A nanobody against a bacterial ubiquitin-like domain

The nanobody covers a surface of a bacterial ubiquitin-like domain-containing protein where a helix lies beside a β-strand, close to the start of the chain. The patch mixes nonpolar side chains with charges of both signs.

Target sequence: MPKINVTIIDATGNKEQEAALPDDAPISRIMEVLLPKMKMPLTGPDNEPLSYKFHHKASGRQLKDSQTLSEAGVKEGDVLRLHPEITAG

Starting nanobody: QVQLQESGGGLVQAGGSLRLSCAASGSIDSGNVMGWYRQAPGKQRELVAVILGSITKYADSVKGRFTISRDNAKNTVYLQMDSLRPEDTAVYYCNADDILYNGPEYWGQGTQVTVSS

In silico complex, binder last:
Amino acid sequence: MPKINVTIIDATGNKEQEAALPDDAPISRIMEVLLPKMKMPLTGPDNEPLSYKFHHKASGRQLKDSQTLSEAGVKEGDVLRLHPEITAG
Amino acid sequence: QVQLQESGGGLVQAGGSLRLSCAASGSIDSGNVMGWYRQAPGKQRELVAVILGSITKYADSVKGRFTISRDNAKNTVYLQMDSLRPEDTAVYYCNADDILYNGPEYWGQGTQVTVSS
């Protein structure tokens, strides 16, 4: 499977995790496996549902879930920050 | 430690079907890339199909004929092989790899598939 090596930083910036992710699959599908693997919470205070977005450090952009990492311009060794958002549940 | 055990190989006539199974013992979850590789005599091992969660990928030579699937409750990955050709003759290996850095990679011992014309 073609993979790209990235560094994933949690929302606090205190925890870094390197991963090899498929570069030609939608980010939404990557999140389905990545979030449980990293044990990320899926609800916030008061049980609000959370979703996560990638923030691409090199470009300064928040990536869309429908994009692949390749389409978003993510390169080998790039940093992606997991950014939680409260969803309108 | 994870152990991978393939089954379902055998002899089949061209145009036939086989279903390979790979049972994993140990800590394998949906965050592992699981897949099938094959090696014919005198050739290098090549990718056949991989699955990670809902993401699947296939070698061009098998698209439309082979289907990979996974049963997480049974810790088992399957390869449904339809419309088999003599060129599909090989030892088929199950593989499991972690998406996290320095995660372990595991290989099964292989199962022979032989397609007669």

All structures and effects on binding described here are computed, and none is measured in a laboratory. Residues are numbered sequentially along each chain, without an antibody numbering scheme.

Initially, the nanobody's CDR1 loop reaches the helix, CDR2 lies over the helix and the target's N-terminus, and CDR3 runs along the strand. Each design is made from the best one so far, called the reference, and compared with it.

The first design combines G53R and I55V in CDR2, where Gly53 grazes target Val33 and Ile55 rests against target Ala25 and Arg29. Should the binder carry both, its predicted affinity falls sharply. No reliable binding geometry emerges. Arginine may crowd the helix, or the shorter valine may lose contact.

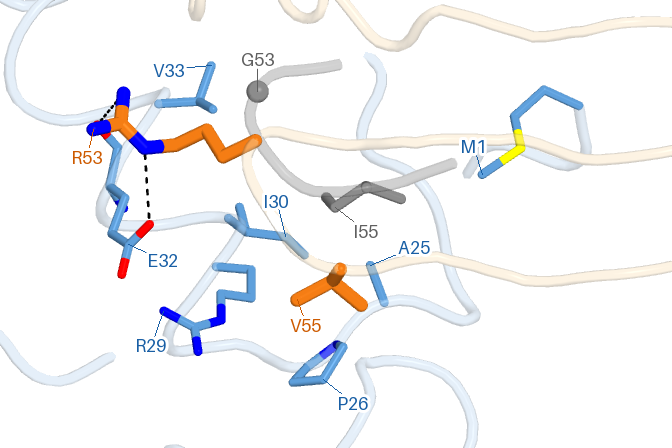
G53R and I55V near target Ala25, Arg29 and Val33, with old side chains gray, new ones orange and target residues blue. Here and below, any dashes link polar atoms that lie close in one sampled model; the text goes by what most predictions agree on, which may be fewer bonds.

L52W and G53S change the same glycine and a leucine that lies against target Pro22 and Val33. The result is likely a poorer binder than the reference. Its placement is uncertain, so crowding by the larger side chains is only a possibility.

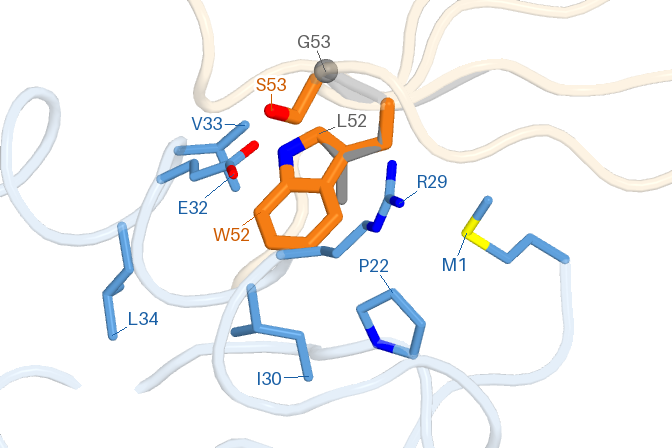
L52W and G53S, overlaid on the reference pose, near target Pro22 and Val33.

In CDR1, D29N and S30W replace an aspartate salt-bridged to target Lys37 and a serine that brushes target Val33. The pair is predicted to hurt binding. The complex is poorly defined, and either the lost charge or the added bulk could be responsible.

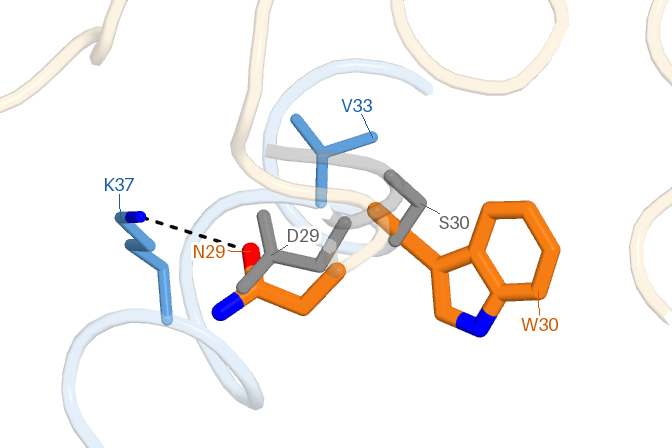
D29N and S30W beside target Val33 and Lys37.

L52D and G53D put carboxylates where leucine meets target Pro22 and Val33 and glycine skims that valine. With these mutations, computed affinity falls. There is no dependable structure to inspect, but burying charges against nonpolar groups is generally costly.

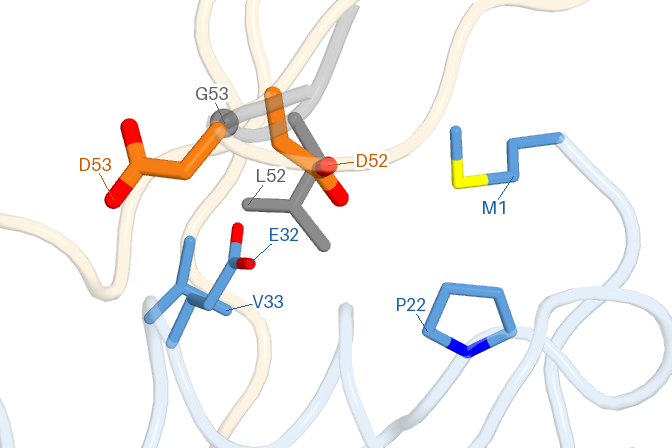
L52D and G53D, overlaid on the reference pose, near target Pro22, Glu32 and Val33.

Y101K alters a CDR3 tyrosine that leans on target Glu18 and shares a backbone hydrogen bond with it. The prediction is a far better binder, which becomes the reference. Lysine keeps both interactions and adds a salt bridge to Glu18. Its methylene chain probably stands in for the ring while its charged tip complements the glutamate.

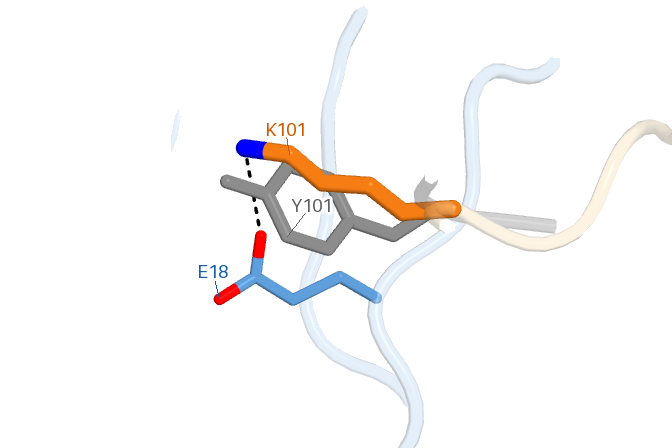
Y101K beside target Glu18.

N32Q changes an asparagine at the fringe of target Lys37, and V50D a valine resting on target Met1. Together they help modelled binding, and both are carried forward. Binder Gln32 has no steady target contact, while Asp50 stays against Met1 and hydrogen-bonds to its backbone. Elsewhere, binder Ser30 gains packing and a hydrogen bond with target Val33, binder Ile55 reaches Met1, and binder Ile99 leaves target Leu34. The new hydrogen bonds may explain the gain, although neither mutation is tested alone.

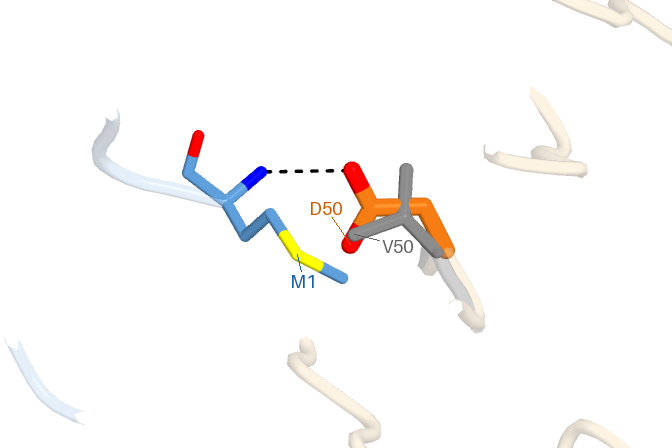
V50D beside target Met1.

L52F enlarges the leucine now nestled among target Met1, Pro22 and Val33. Should the binder carry it, affinity is expected to drop steeply. Phenylalanine touches the same residues, but binder Ser30 loses its hold on target Val33. The ring may fit only by displacing the neighboring loop from the helix.

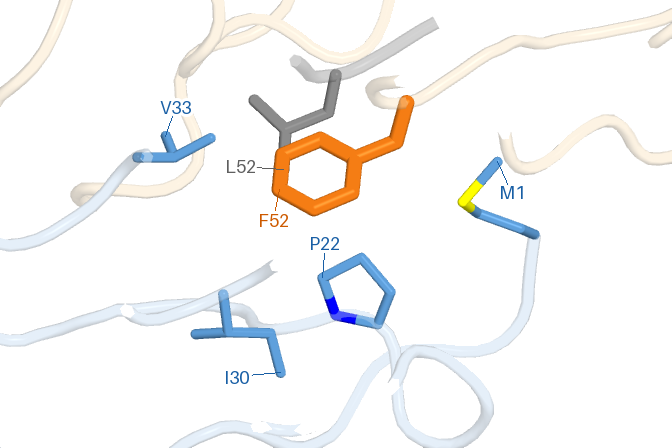
L52F among target Met1, Pro22, Ile30 and Val33.

D98R reverses a charge paired with target Lys37, and K101Y restores tyrosine in place of the lysine paired with target Glu18. This is predicted to be a much poorer binder than the reference, with no settled position on the target. The reversion presumably gives up the earlier gain, and arginine may repel Lys37.

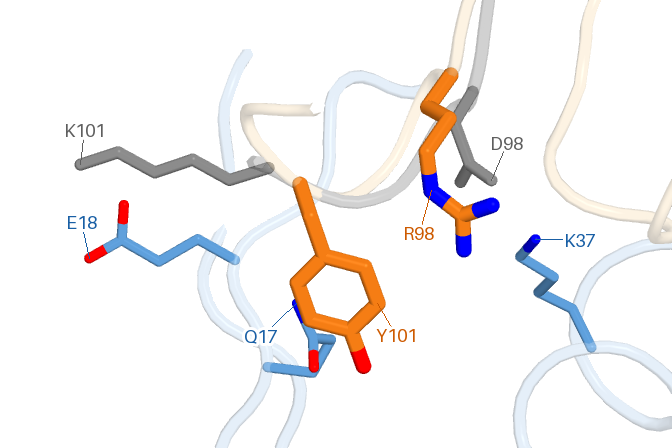
D98R and K101Y, overlaid on the reference pose, near target Gln17, Glu18 and Lys37.

Consider D29N with S54V. The aspartate forms a salt bridge with target Lys37, and the serine's backbone hydrogen-bonds to target Arg29. The pair greatly hurts predicted binding. Asn29 scarcely reaches Lys37, and Val54 touches Arg29 without the hydrogen bond. Binder Ser30 also loses its hydrogen bond and Lys101 its salt bridge. New contacts with target Asn5, Ala19 and Leu34 apparently cannot offset these polar losses.

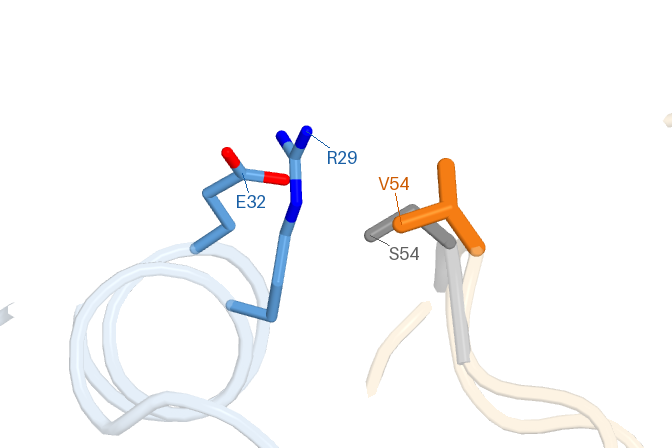
S54V beside target Arg29 and Glu32.

S54R changes that same serine beside target Arg29, while L100F replaces a leucine lying against target Gln17 and Lys37. With both, computed affinity rises, and this design becomes the reference. Arg54 keeps the backbone hydrogen bond, lies along Arg29 despite their like charges, and forms a salt bridge with target Glu32. Phe100 retains the leucine's partners and adds target Ala19 and Met38. The ion pair, fuller packing between strand and helix, or both may account for the gain.

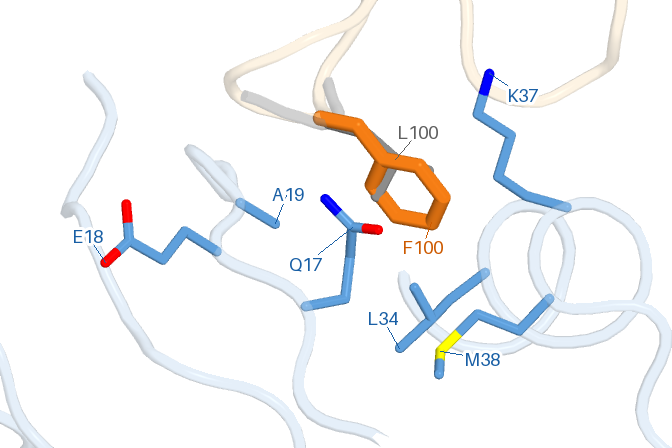
L100F among target Gln17, Ala19, Lys37 and Met38.

D50E lengthens the aspartate bonded to target Met1, and L52F again replaces the leucine touching target Met1, Pro22 and Val33. A much poorer binder is expected. Glu50 preserves the aspartate's interactions, but Phe52 lacks the Met1 contact and binder Ser30 no longer presses against target Val33. Given its earlier result alone, L52F may be enough to explain the loss.

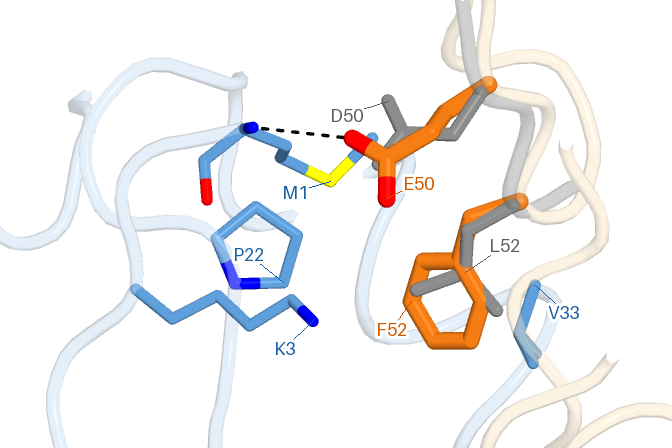
D50E and L52F near target Met1, Pro22 and Val33.

S30Y replaces a serine hydrogen-bonded to the target backbone at Val33 and Lys37, and K57I a lysine lying against target Met1 and Pro2. These mutations hurt modelled binding. Ile57 keeps the lysine's contacts and the binder's own Val33 reaches Met1, but Tyr30 only grazes target Val33. The lost hydrogen bonds are the likeliest cause.

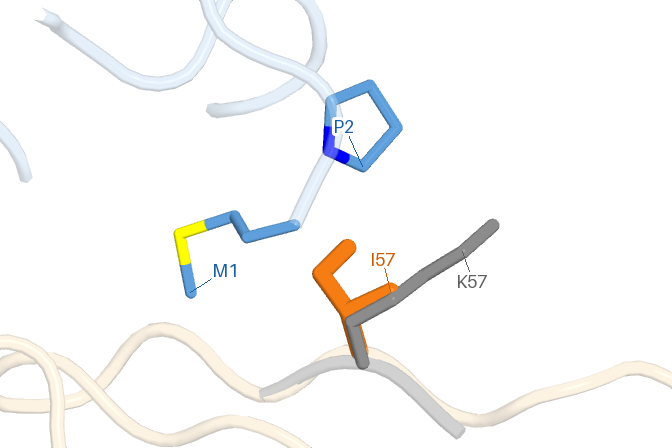
K57I beside target Met1 and Pro2.

G31L and G53I add branched side chains to glycines that lightly touch target Lys37 and Val33, respectively. Should the binder carry them, predicted affinity falls a long way. The binder cannot be placed reliably. These positions may lack room, or may need backbone angles that suit glycine.

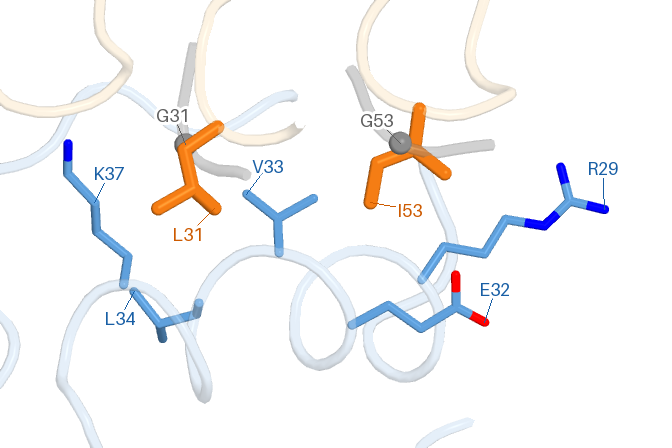
G31L and G53I near target Glu32, Val33 and Lys37.

L52V shortens the leucine among target Met1, Pro22 and Val33, while I55W enlarges an isoleucine contacting target Met1, Ala25, Arg29 and Ile30. The design is expected to bind less well than the reference. Val52 loses Pro22. Trp55 trades Arg29 and Ile30 for target Pro26 and Asp24, hydrogen-bonding to the latter, and binder Arg54 loses its hydrogen bond to Arg29. The new contacts seem worth less than those surrendered.

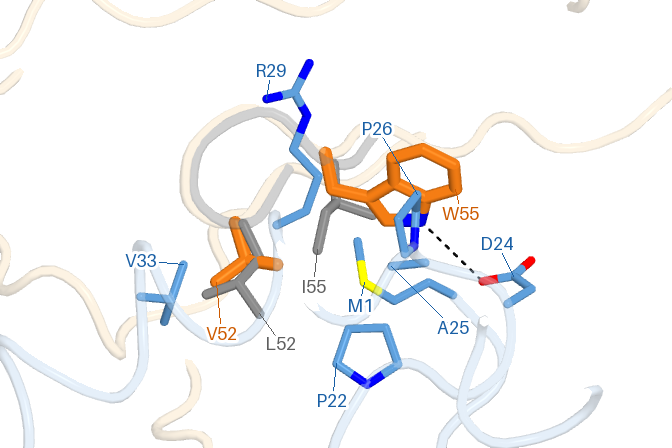
L52V and I55W near target Pro22, Asp24, Ala25, Pro26 and Arg29.

Take I99S, at a residue whose backbone hydrogen-bonds to that of target Ala20. It severely hurts computed binding and leaves the arrangement of the complex uncertain. The contact alone does not explain this, since serine could make the same bond. Isoleucine, being β-branched and nonpolar, may keep the loop extended and shield the bond from water.

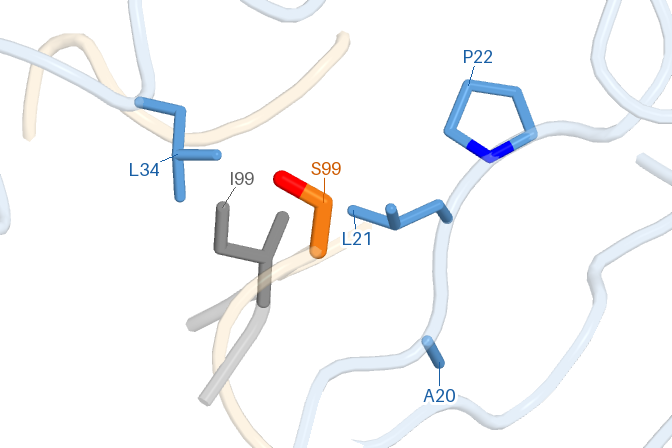
I99S near target Ala20, Leu21, Pro22 and Leu34.

L52Q puts an amide where leucine meets target Met1, Pro22 and Val33, and R54I removes the arginine that engages target Arg29 and Glu32. With both, expected affinity falls sharply. No trustworthy geometry results, but losing a nonpolar contact and a salt bridge together is a plausible cause.

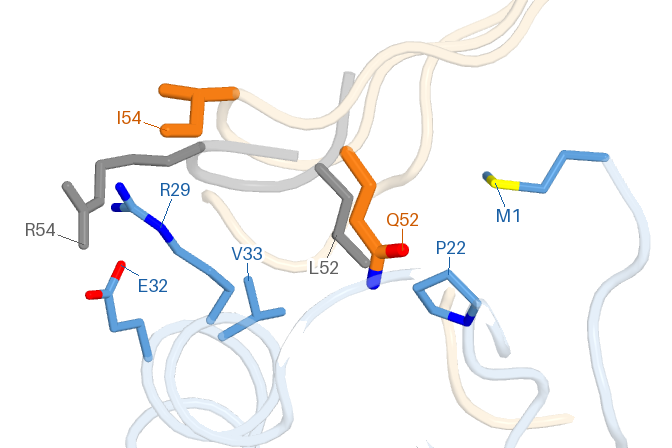
L52Q and R54I near target Pro22, Arg29, Glu32 and Val33.

D50G and I55S trim the aspartate bonded to target Met1 and the isoleucine spanning target Met1, Ala25, Arg29 and Ile30. The prediction is a far poorer binder than the reference. Both new residues make only glancing contact, binder Ser30 loses target Val33, and Phe100 loses target Ala19. Gains elsewhere, including a salt bridge from binder Asp97 to target Lys3, appear too small to make up for a hollowed CDR2 surface.

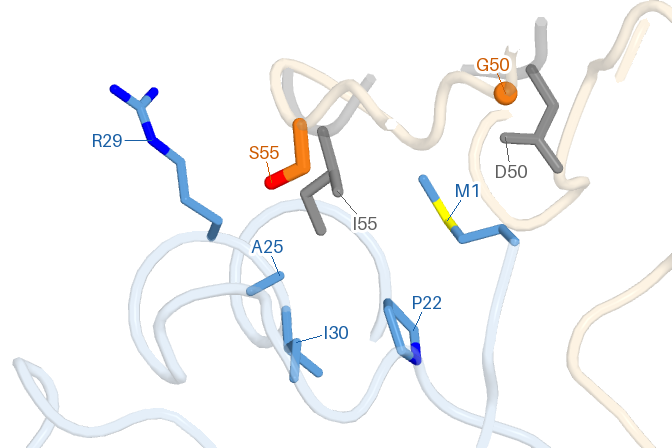
D50G and I55S near target Met1, Ala25, Arg29 and Ile30.

S30L and G31A change the serine bonded to the helix backbone and the glycine that skims target Lys37. They are predicted to hurt binding. Ala31 now rests against Lys37, but Leu30 has no hydroxyl and hardly meets target Val33. The added packing probably does not repay the lost hydrogen bonds.

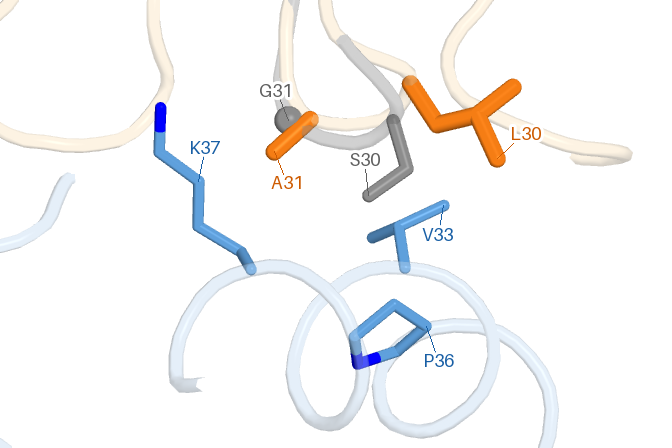
S30L and G31A beside target Val33, Pro36 and Lys37.

G31D places an acid at that same glycine on the edge of target Lys37. Should the binder carry it, modelled affinity falls. Asp31 and binder Ile99 both come against Lys37, but no new salt bridge forms. Binder Asp29 loses its packing with Lys37, and Ser30 its packing and hydrogen bond with target Val33. A side chain here seems to unsettle its neighbors.

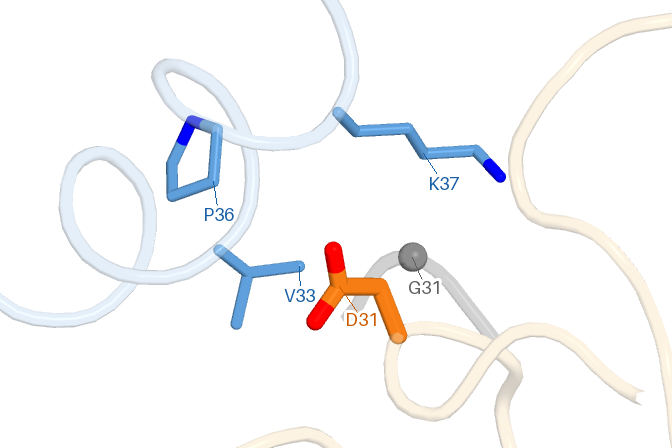
G31D beside target Val33, Pro36 and Lys37.

The best design overall carries N32Q, V50D, S54R, L100F and Y101K. It is predicted to bind far better than the starting nanobody, and its interface is modelled with confidence.

Final nanobody: QVQLQESGGGLVQAGGSLRLSCAASGSIDSGQVMGWYRQAPGKQRELVADILGRITKYADSVKGRFTISRDNAKNTVYLQMDSLRPEDTAVYYCNADDIFKNGPEYWGQGTQVTVSS

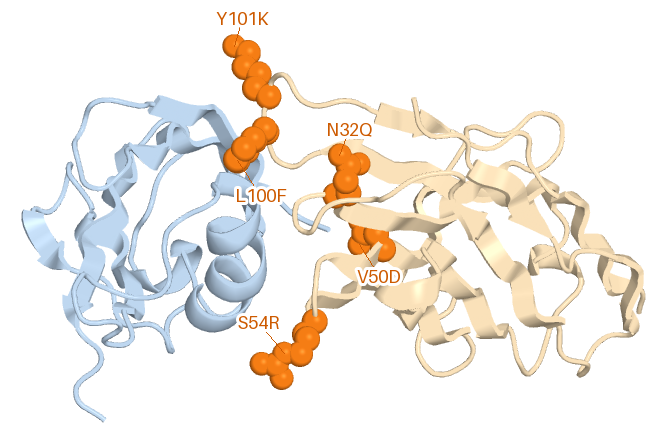
The final complex, with the target pale blue, the binder pale orange and the side chains that differ from the start as orange spheres.

Along the target's strand, the predictions favor a CDR3 that pairs backbone to backbone with Glu18 and Ala20. The clearest preferences are lysine over tyrosine at binder position 101, opposite Glu18, and isoleucine over serine at 99. Around target Met1, Pro22 and the helix, they favor medium-sized aliphatic side chains, as in binder Leu52 and Ile55.

Other preferences rest on paired mutations and are less certain. They include an aromatic ring at binder position 100 between strand and helix, aspartate at 50 for the backbone of target Met1, arginine at 54 for target Glu32, acids at 29 and 98 for target Lys37, and a small hydrogen-bond donor at 30 for the helix backbone.

The predictions also favor keeping glycine at binder positions 31 and 53, and avoiding bulk at 30, aromatic or polar residues at 52, and loss of the acids around Lys37. An added contact tends to be favored only when the hydrogen bonds and salt bridges around it survive.